# Side-chain changes in a minibinder against ribonuclease VapC

The target is ribonuclease VapC from Hyphomicrobiales.

Target sequence: MFIDASAVIASLTGEPEAEIVGAKIDAARTAFAVSPVSLLETVANLARILREDHDTAHARVQEFLRVLDARTVSITPEIGMTAIAAHARYGKGRGHKARLNLGDCFAYACAKQLRVPLLCVGDDFIHTDVKVA

Starting binder sequence: MEEPIKKIEELLKKLQEVIKEQKEFIKKNGKEYKEAPESEKKRLLFRIKYMMISFEIQKLKILADIRDQLEKIKDELENQ

Modelled complex:
Amino acid sequence: MFIDASAVIASLTGEPEAEIVGAKIDAARTAFAVSPVSLLETVANLARILREDHDTAHARVQEFLRVLDARTVSITPEIGMTAIAAHARYGKGRGHKARLNLGDCFAYACAKQLRVPLLCVGDDFIHTDVKVA
Amino acid sequence: MEEPIKKIEELLKKLQEVIKEQKEFIKKNGKEYKEAPESEKKRLLFRIKYMMISFEIQKLKILADIRDQLEKIKDELENQ
Repeated sequence: MFIDASAVIASLTGEPEAEIVGAKIDAARTAFAVSPVSLLETVANLARILREDHDTAHARVQEFLRVLDARTVSITPEIGMTAIAAHARYGKGRGHKARLNLGDCFAYACAKQLRVPLLCVGDDFIHTDVKVA
Repeated sequence: MEEPIKKIEELLKKLQEVIKEQKEFIKKNGKEYKEAPESEKKRLLFRIKYMMISFEIQKLKILADIRDQLEKIKDELENQ
């Protein structure tokens, strides 16, 4: 399954959604994937939350991803084109209920191109045609 | 009327709750791990490892929030 930055942060910081995210991680029988875009979002948010520099926050995120045995997939031109299409259809300010920001568009695109469910927090992705985990 | 002091008291209570939750998690999951068949031990250890990282980060977040409140008190005292 592809893990959006929202789910990683919720799990790491013990947000109310952490129990649901944790249960889905525990039930998973397949590999976990993240992207360089979701990694950047996660590290930046964690650094801000913990008041730490990016190198320290990056090390904490890498430890978590190593425990999950998650792989970082490349952002290919095909993923980029899928993200552009997602933004045109579901993007923030496009009049759609989903209201995806740029990072969301890449999470959507990665999950679609890999043909895997998207693990996320919140209501943005349920209004799209992506399979939510 | 010490708004930062009241927030610190609330944050310390939350910190104690996280520590208690972590202790209960270790006790329950340690017992489950010891009693589990070998085929389940890898999965249970995996859950224990990632939850221990989460508990650590939850405590670090609370400590950072407390530090922010202490800085507010320090600034207020220096600006009186």

All structures and binding outcomes described here are computed predictions, with no affinity measurements behind them.

## A64V

Ala64, on the binder's second helix, rests against the target's Leu50 and Arg51. Replacing it with valine is predicted to weaken binding, so the starting sequence remains the working design.

Valine touches the same residues, but the binder's Glu56 and Asp65 lose their salt bridges to the target's Arg60 and Arg51, and its Ile57 leaves the target's Thr13. The binder's Arg67 also comes near the like-charged Arg51. The branched side chain may need more room than the site offers, displacing the helix.

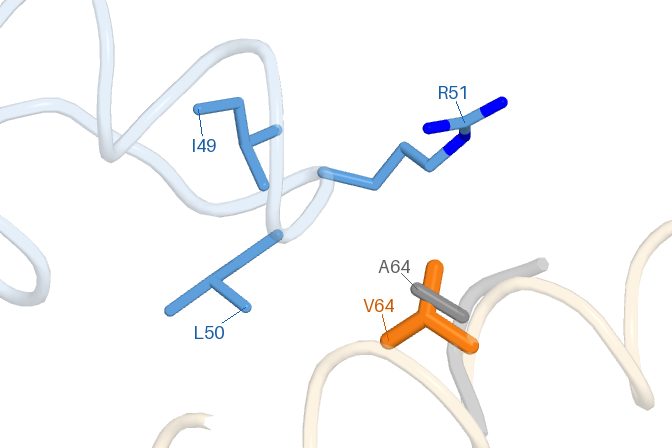
The A64V change beside the target's Ile49, Leu50 and Arg51, with the old side chain in gray, the new one in orange and target residues in blue. Here and below, any dashes link polar atoms that lie close in one sampled model; a bond that most other predictions lack is treated as absent in the text.

## Q58K

The binder's Gln58 lies against the target's Thr13 and Gly14, where a helix gives way to a loop. With lysine here, the mutant ranks worse and is set aside.

Lysine reaches only Gly14. The binder also loses the salt bridge from Glu56 to the target's Arg60 and the contact from Ile57 to the target's Leu46. A neutral amide may fit this helix end better than a long, charged side chain.

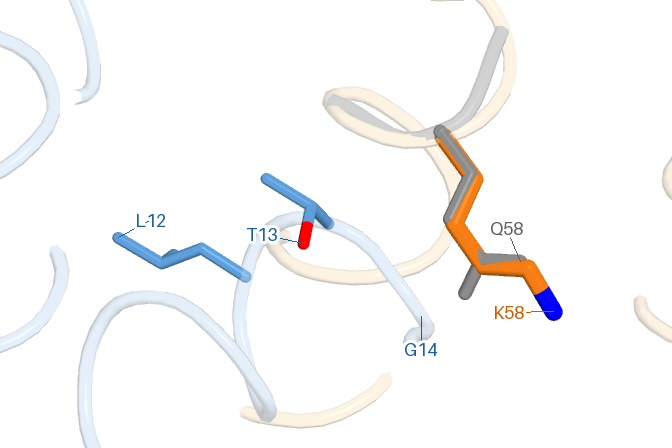
The Q58K change with the target's Leu12, Thr13 and Gly14.

## I57V

This change shortens the binder's Ile57, which sits among the target's Leu12, Thr13, Leu46, Leu50 and Arg60. Predicted binding is about the same, and isoleucine stays.

Valine holds on to Leu12, Thr13 and Leu50 but gives up Leu46 and Arg60, while the binder's Ala64 slips off the target's Leu50. A smaller branched hydrocarbon apparently covers enough of this largely nonpolar patch.

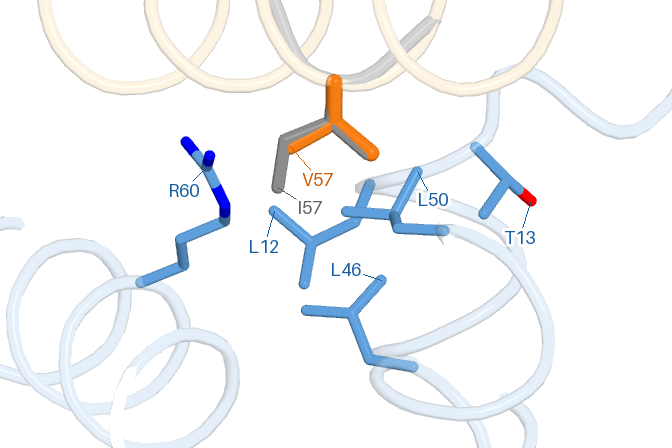
The I57V change among the target's Leu12, Thr13, Leu46, Leu50 and Arg60.

## D68E

The binder's Asp68 forms a salt bridge with Arg51, a target loop residue. Lengthening it to glutamate leaves computed binding essentially level, and the change is not adopted.

The salt bridge persists, probably because the flexible arginine can meet a carboxylate at either distance.

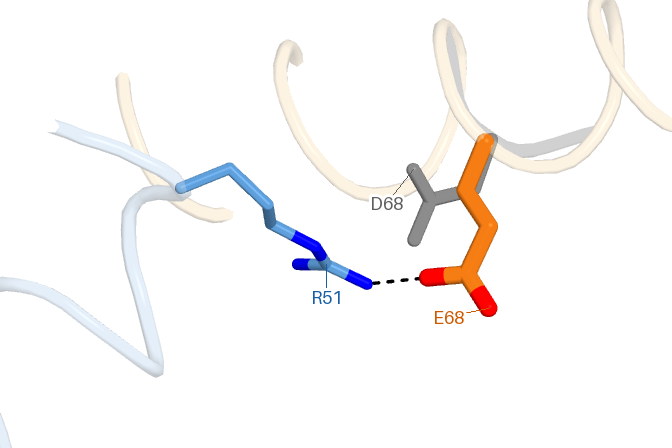
The D68E change opposite the target's Arg51.

## Y50R

The binder's Tyr50 lies against the target's Ile25, Asp26 and Phe64, hydrogen bonding to Asp26 and to the backbone of Gly22. Arginine in its place is predicted to strengthen binding, and this mutant becomes the working design.

Arginine keeps contact with Ile25 and Phe64 and forms a salt bridge with Asp26, though the bond to Gly22 is absent in this model. Its hydrocarbon stem and charged tip suit a nonpolar surface bordered by an acid. The gain could, however, come as much from removing an awkwardly fitting ring as from adding the charge.

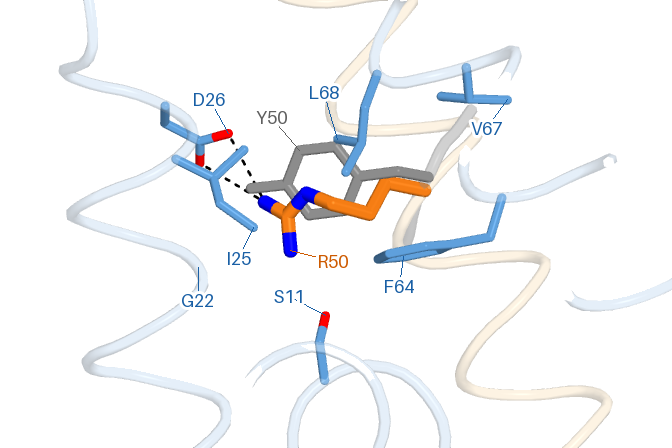
The Y50R change with target residues including Gly22, Ile25, Asp26 and Phe64.

## I53N

In the working design, the binder's Ile53 leans on Glu63 and Phe64 of a target helix. Computed binding goes down when it becomes asparagine, so isoleucine is retained.

Asparagine only grazes the target's Leu12, Arg60 and Phe64. The binder's Arg50, Ser54 and Ile57 also lose their contacts with the target's Phe64, Leu12 and Leu46, respectively. This short polar side chain probably cannot fill the space beside Phe64.

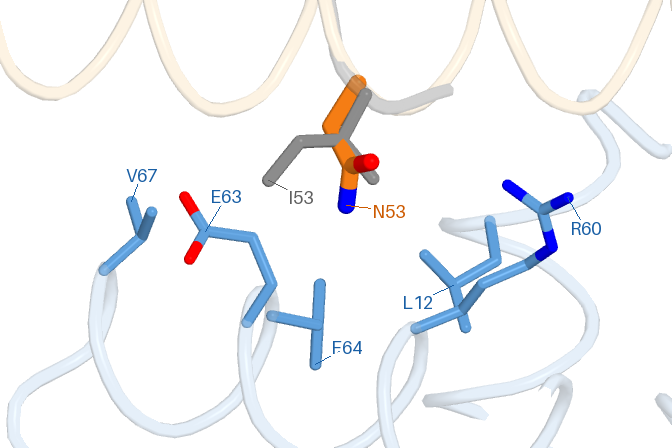
The I53N change near the target's Leu12, Arg60, Glu63, Phe64 and Val67.

## F46V

The binder's Phe46, which makes only glancing contact with the target's Val67 in the working design, is replaced by valine. The mutant ranks better, and the working design now carries both Y50R and F46V.

Valine merely brushes the target's Val67 and Leu68, and the binder's Arg47 gains a salt bridge to the target's Asp26. These contacts do not clearly explain the improvement. Removing a bulky, little-used ring may let the helix settle more comfortably.

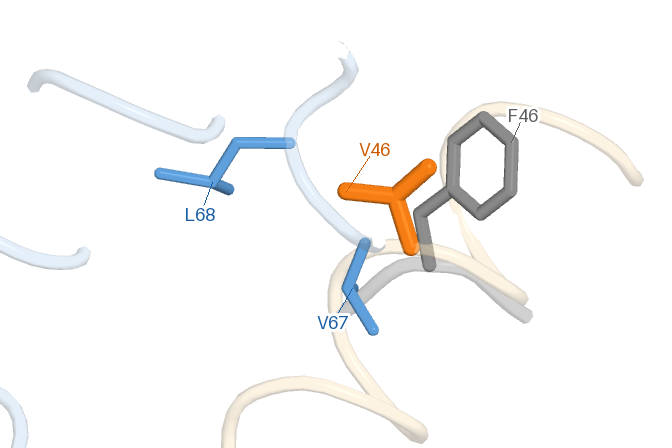
The F46V change beside the target's Val67 and Leu68.

## D68E with Arg50 and Val46

The binder's Asp68, still paired with the target's Arg51, is again changed to glutamate. Predicted binding hardly moves, and aspartate remains.

Glutamate preserves the salt bridge as before, suggesting that the two acids are interchangeable in either background.

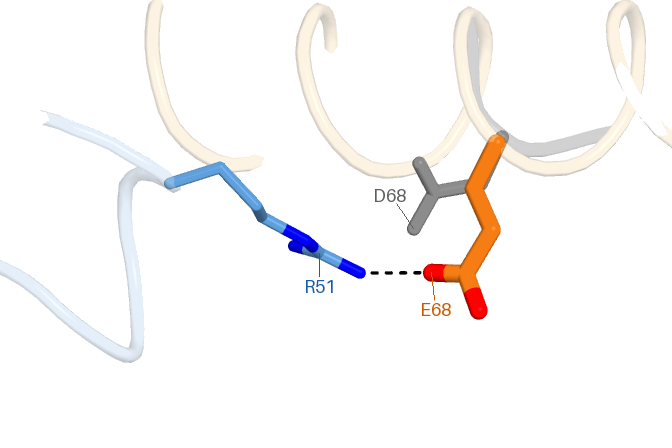
The D68E change and the target's Arg51.

## R43H

Histidine replaces the binder's Arg43, which only just reaches the target's Asp26. The change is expected neither to help nor to hurt, and is not carried forward.

Histidine lies against the target's Arg29 and hydrogen bonds to it. Such a bond at the rim of the interface may be worth little, since water can satisfy the same groups.

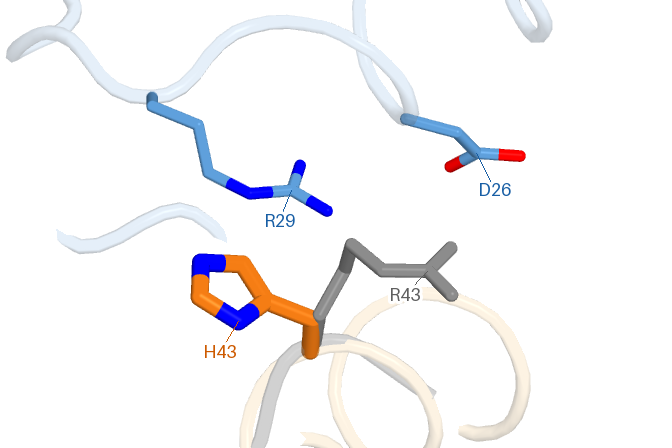
The R43H change with the target's Asp26 and Arg29.

## R47Y

The binder's Arg47 rests on the target's Asp26 and forms a salt bridge with it. The tyrosine mutant ranks about level with the working design, which keeps arginine.

Tyrosine loses the salt bridge and scarcely meets Asp26. The ion pair therefore seems dispensable, which makes it a doubtful explanation for the benefit of F46V.

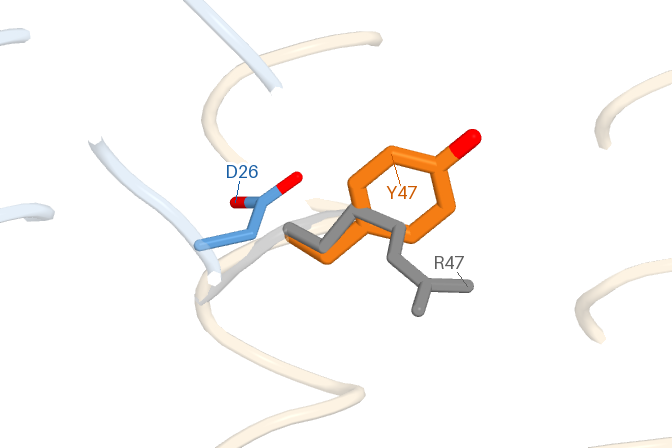
The R47Y change next to the target's Asp26.

## R50A

In the current model, the binder's Arg50 touches the target's Gly22 and Phe64, hydrogen bonds to the Gly22 backbone and pairs with Asp26. Cutting it back to alanine has no clear effect on predicted binding, and Arg50 stays.

Alanine retains only the Phe64 contact. The binder's Arg47 no longer lies against Asp26, but its Arg43 gains a salt bridge to that residue and may compensate. Since alanine does about as well as arginine here, the earlier gain from Y50R may owe much to the removal of tyrosine.

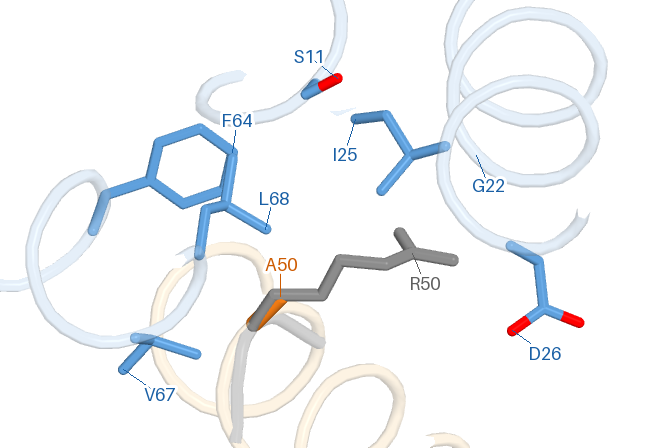
The R50A change with target residues including Gly22, Ile25, Asp26 and Phe64.

## I53F

Phenylalanine takes the place of the binder's Ile53, against the target's Glu63 and Phe64. This change is expected to hurt binding and is dropped.

The ring keeps both contacts and also reaches the target's Leu12 and Arg60. However, the binder's Arg47 loses its salt bridge to the target's Asp26, and its Ile57 leaves the target's Leu46. Neither loss has mattered much in other mutants, so the likelier cause is a rigid ring too bulky for the space. Touching more of the target need not mean fitting it better.

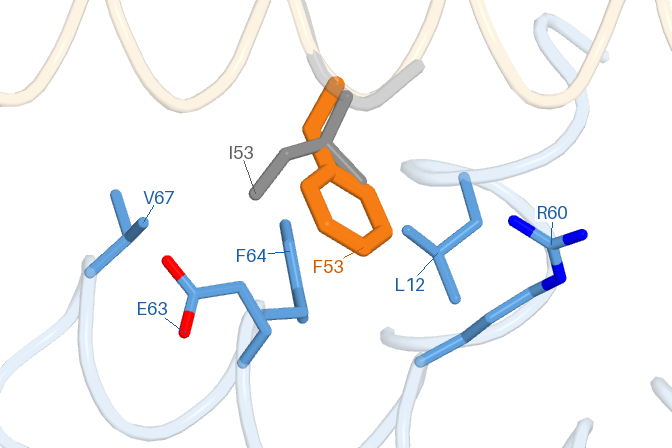
The I53F change near the target's Leu12, Arg60, Glu63, Phe64 and Val67.

## R47Q

The binder's Arg47, paired with the target's Asp26, becomes glutamine. Computed binding holds steady, and the working design is unaltered.

Glutamine rests on Asp26 without a salt bridge, again suggesting that this position needs no charge.

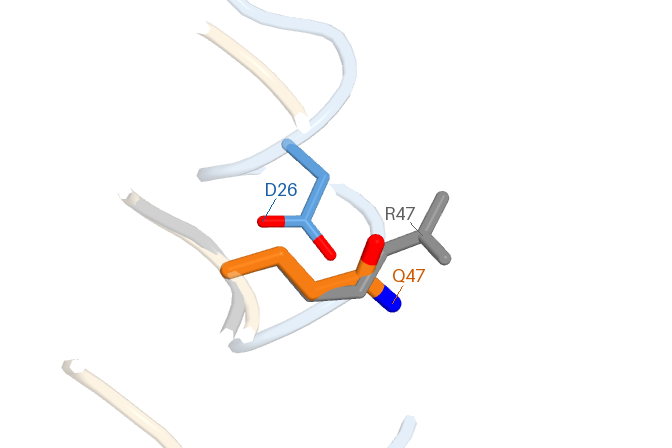
The R47Q change beside the target's Asp26.

## D65N

The binder's Asp65 shares the target's Arg51 with Asp68, each forming a salt bridge. With asparagine at position 65, the mutant ranks much the same and is not taken up.

A hydrogen bond to Arg51 replaces the salt bridge. The binder's Asp68 still supplies a negative charge, which may be sufficient.

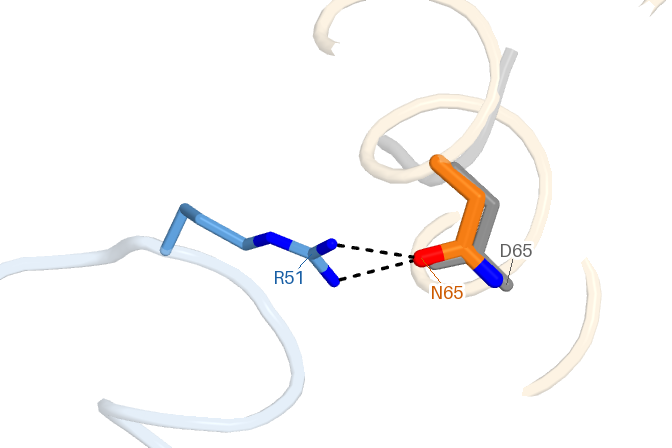
The D65N change opposite the target's Arg51.

## R47K

Lysine is substituted for the binder's Arg47, the salt-bridge partner of the target's Asp26. Predicted binding is neither clearly stronger nor weaker, so arginine is kept.

Despite its positive charge, lysine touches Asp26 without forming a salt bridge. The binder's Arg50 already pairs with that acid, perhaps leaving little for another cation to add.

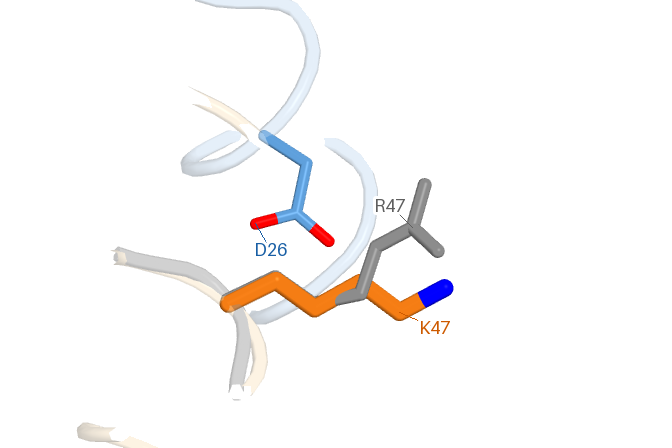
The R47K change and the target's Asp26.

## I53Q

The binder's Ile53, lying on the target's Glu63 and Phe64, is changed to glutamine. There is no appreciable shift in computed binding, and isoleucine remains.

Glutamine keeps both contacts, adds the target's Leu12 and hydrogen bonds to the backbone of its Arg60. The binder's Ser54 and Ile57 lose contact with the target's Leu12 and Leu46, respectively. Longer than asparagine and more flexible than phenylalanine, glutamine may fill the space without crowding it. Fit seems to matter more here than polarity.

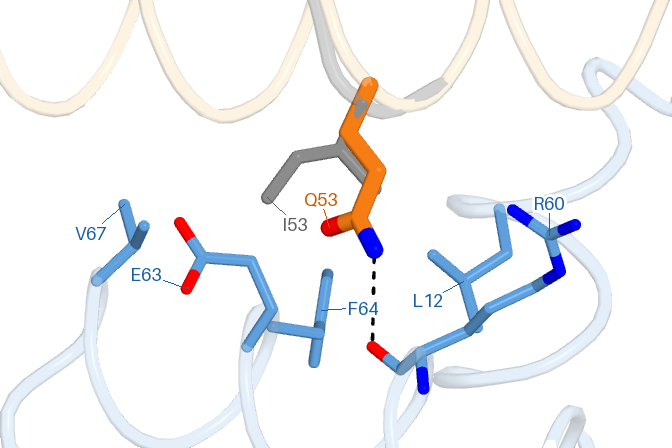
The I53Q change near the target's Leu12, Arg60, Glu63, Phe64 and Val67.

## D65E

Glutamate replaces the binder's Asp65, which is salt-bridged to the target's Arg51. The mutant ranks about even with the working design and is not kept.

The longer acid only skims Arg51, and the binder's Arg47 loses its salt bridge to the target's Asp26. As with asparagine, the remaining pair between Asp68 and Arg51 may be enough.

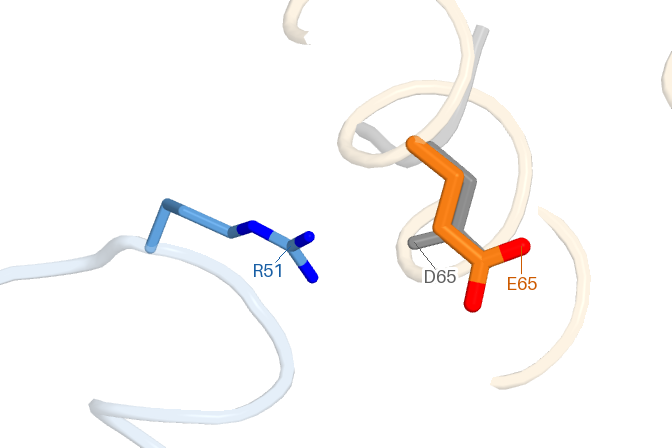
The D65E change with the target's Arg51.

## R47I

This change puts isoleucine in place of the binder's Arg47, which pairs with the target's Asp26. It is predicted to make little difference, and arginine stays.

Isoleucine touches Asp26 but can form no polar bond with it, implying that even a hydrocarbon is acceptable at this edge.

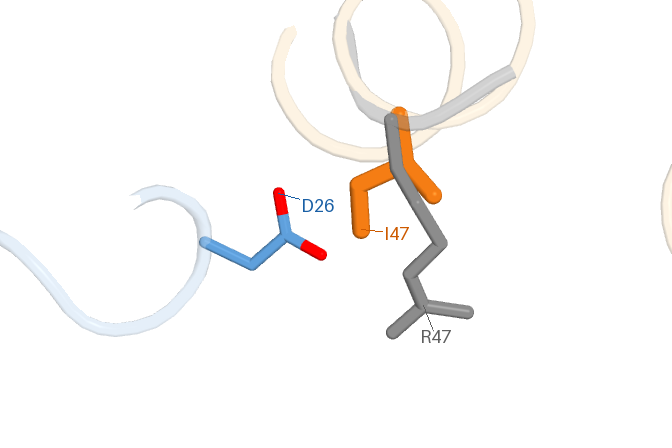
The R47I change next to the target's Asp26.

## R47V

The binder's Arg47, with its salt bridge to the target's Asp26, is shortened to valine. Predicted binding is roughly unchanged, as the working design therefore is too.

Valine rests on Asp26 without the ion pair. The position appears largely indifferent to both size and charge.

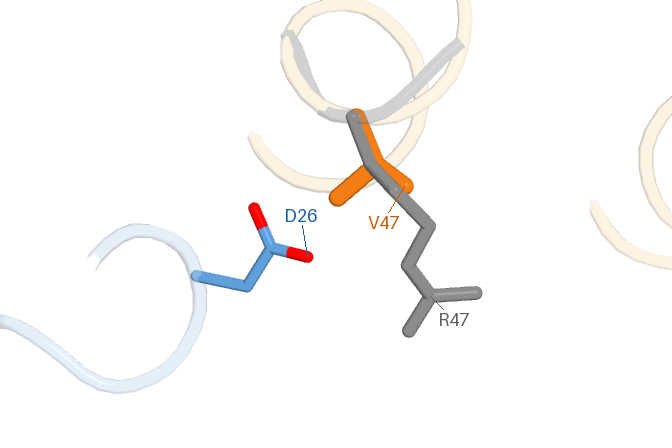
The R47V change beside the target's Asp26.

## The final design

The best design carries Y50R and F46V. It ranks far better than the starting binder, and its interface is predicted with confidence.

Final binder sequence: MEEPIKKIEELLKKLQEVIKEQKEFIKKNGKEYKEAPESEKKRLLVRIKRMMISFEIQKLKILADIRDQLEKIKDELENQ

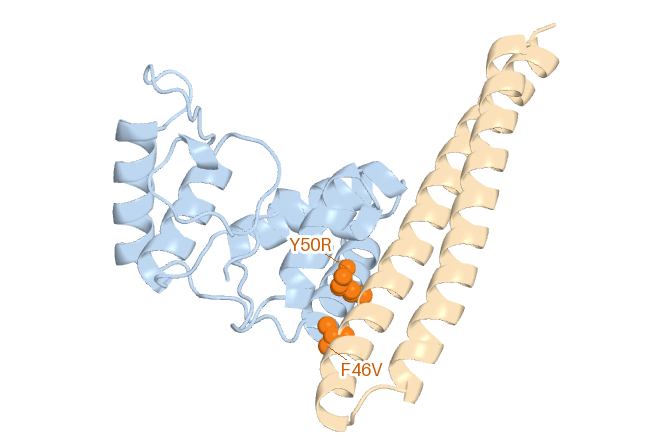
The final complex, with the target in pale blue, the binder in pale orange and the side chains that differ from the start as orange spheres.

## What this target wants from a binder

The predictions favor a single helix with closely fitting side chains at its center. Binder position 57 takes isoleucine or valine against the target's Leu12, Thr13 and Leu50. Position 53, beside the target's Glu63 and Phe64, takes isoleucine or glutamine, while asparagine and phenylalanine are best avoided. Glutamine is preferred to lysine at position 58, and alanine to valine at position 64. The binder's Lys49, Ser54 and Lys61 also contact the target, at Val67, the Ser11 and Leu12 backbone, and Ile49, respectively, but their preferences are untested.

Toward the target's Asp26 and Val67, the predictions favor replacing the binder's aromatic rings. Valine is preferred to phenylalanine at position 46, and arginine to tyrosine at position 50, where alanine also serves once Val46 is present.

The charged edges are more forgiving. Binder position 68 can meet the target's Arg51 with either acid, position 65 accepts aspartate, glutamate or asparagine, position 43 accepts arginine or histidine, and position 47 tolerates every replacement tried. Overall, the predictions favor a good fit along the helix, free of excess bulk, over additional polar bonds at its margins.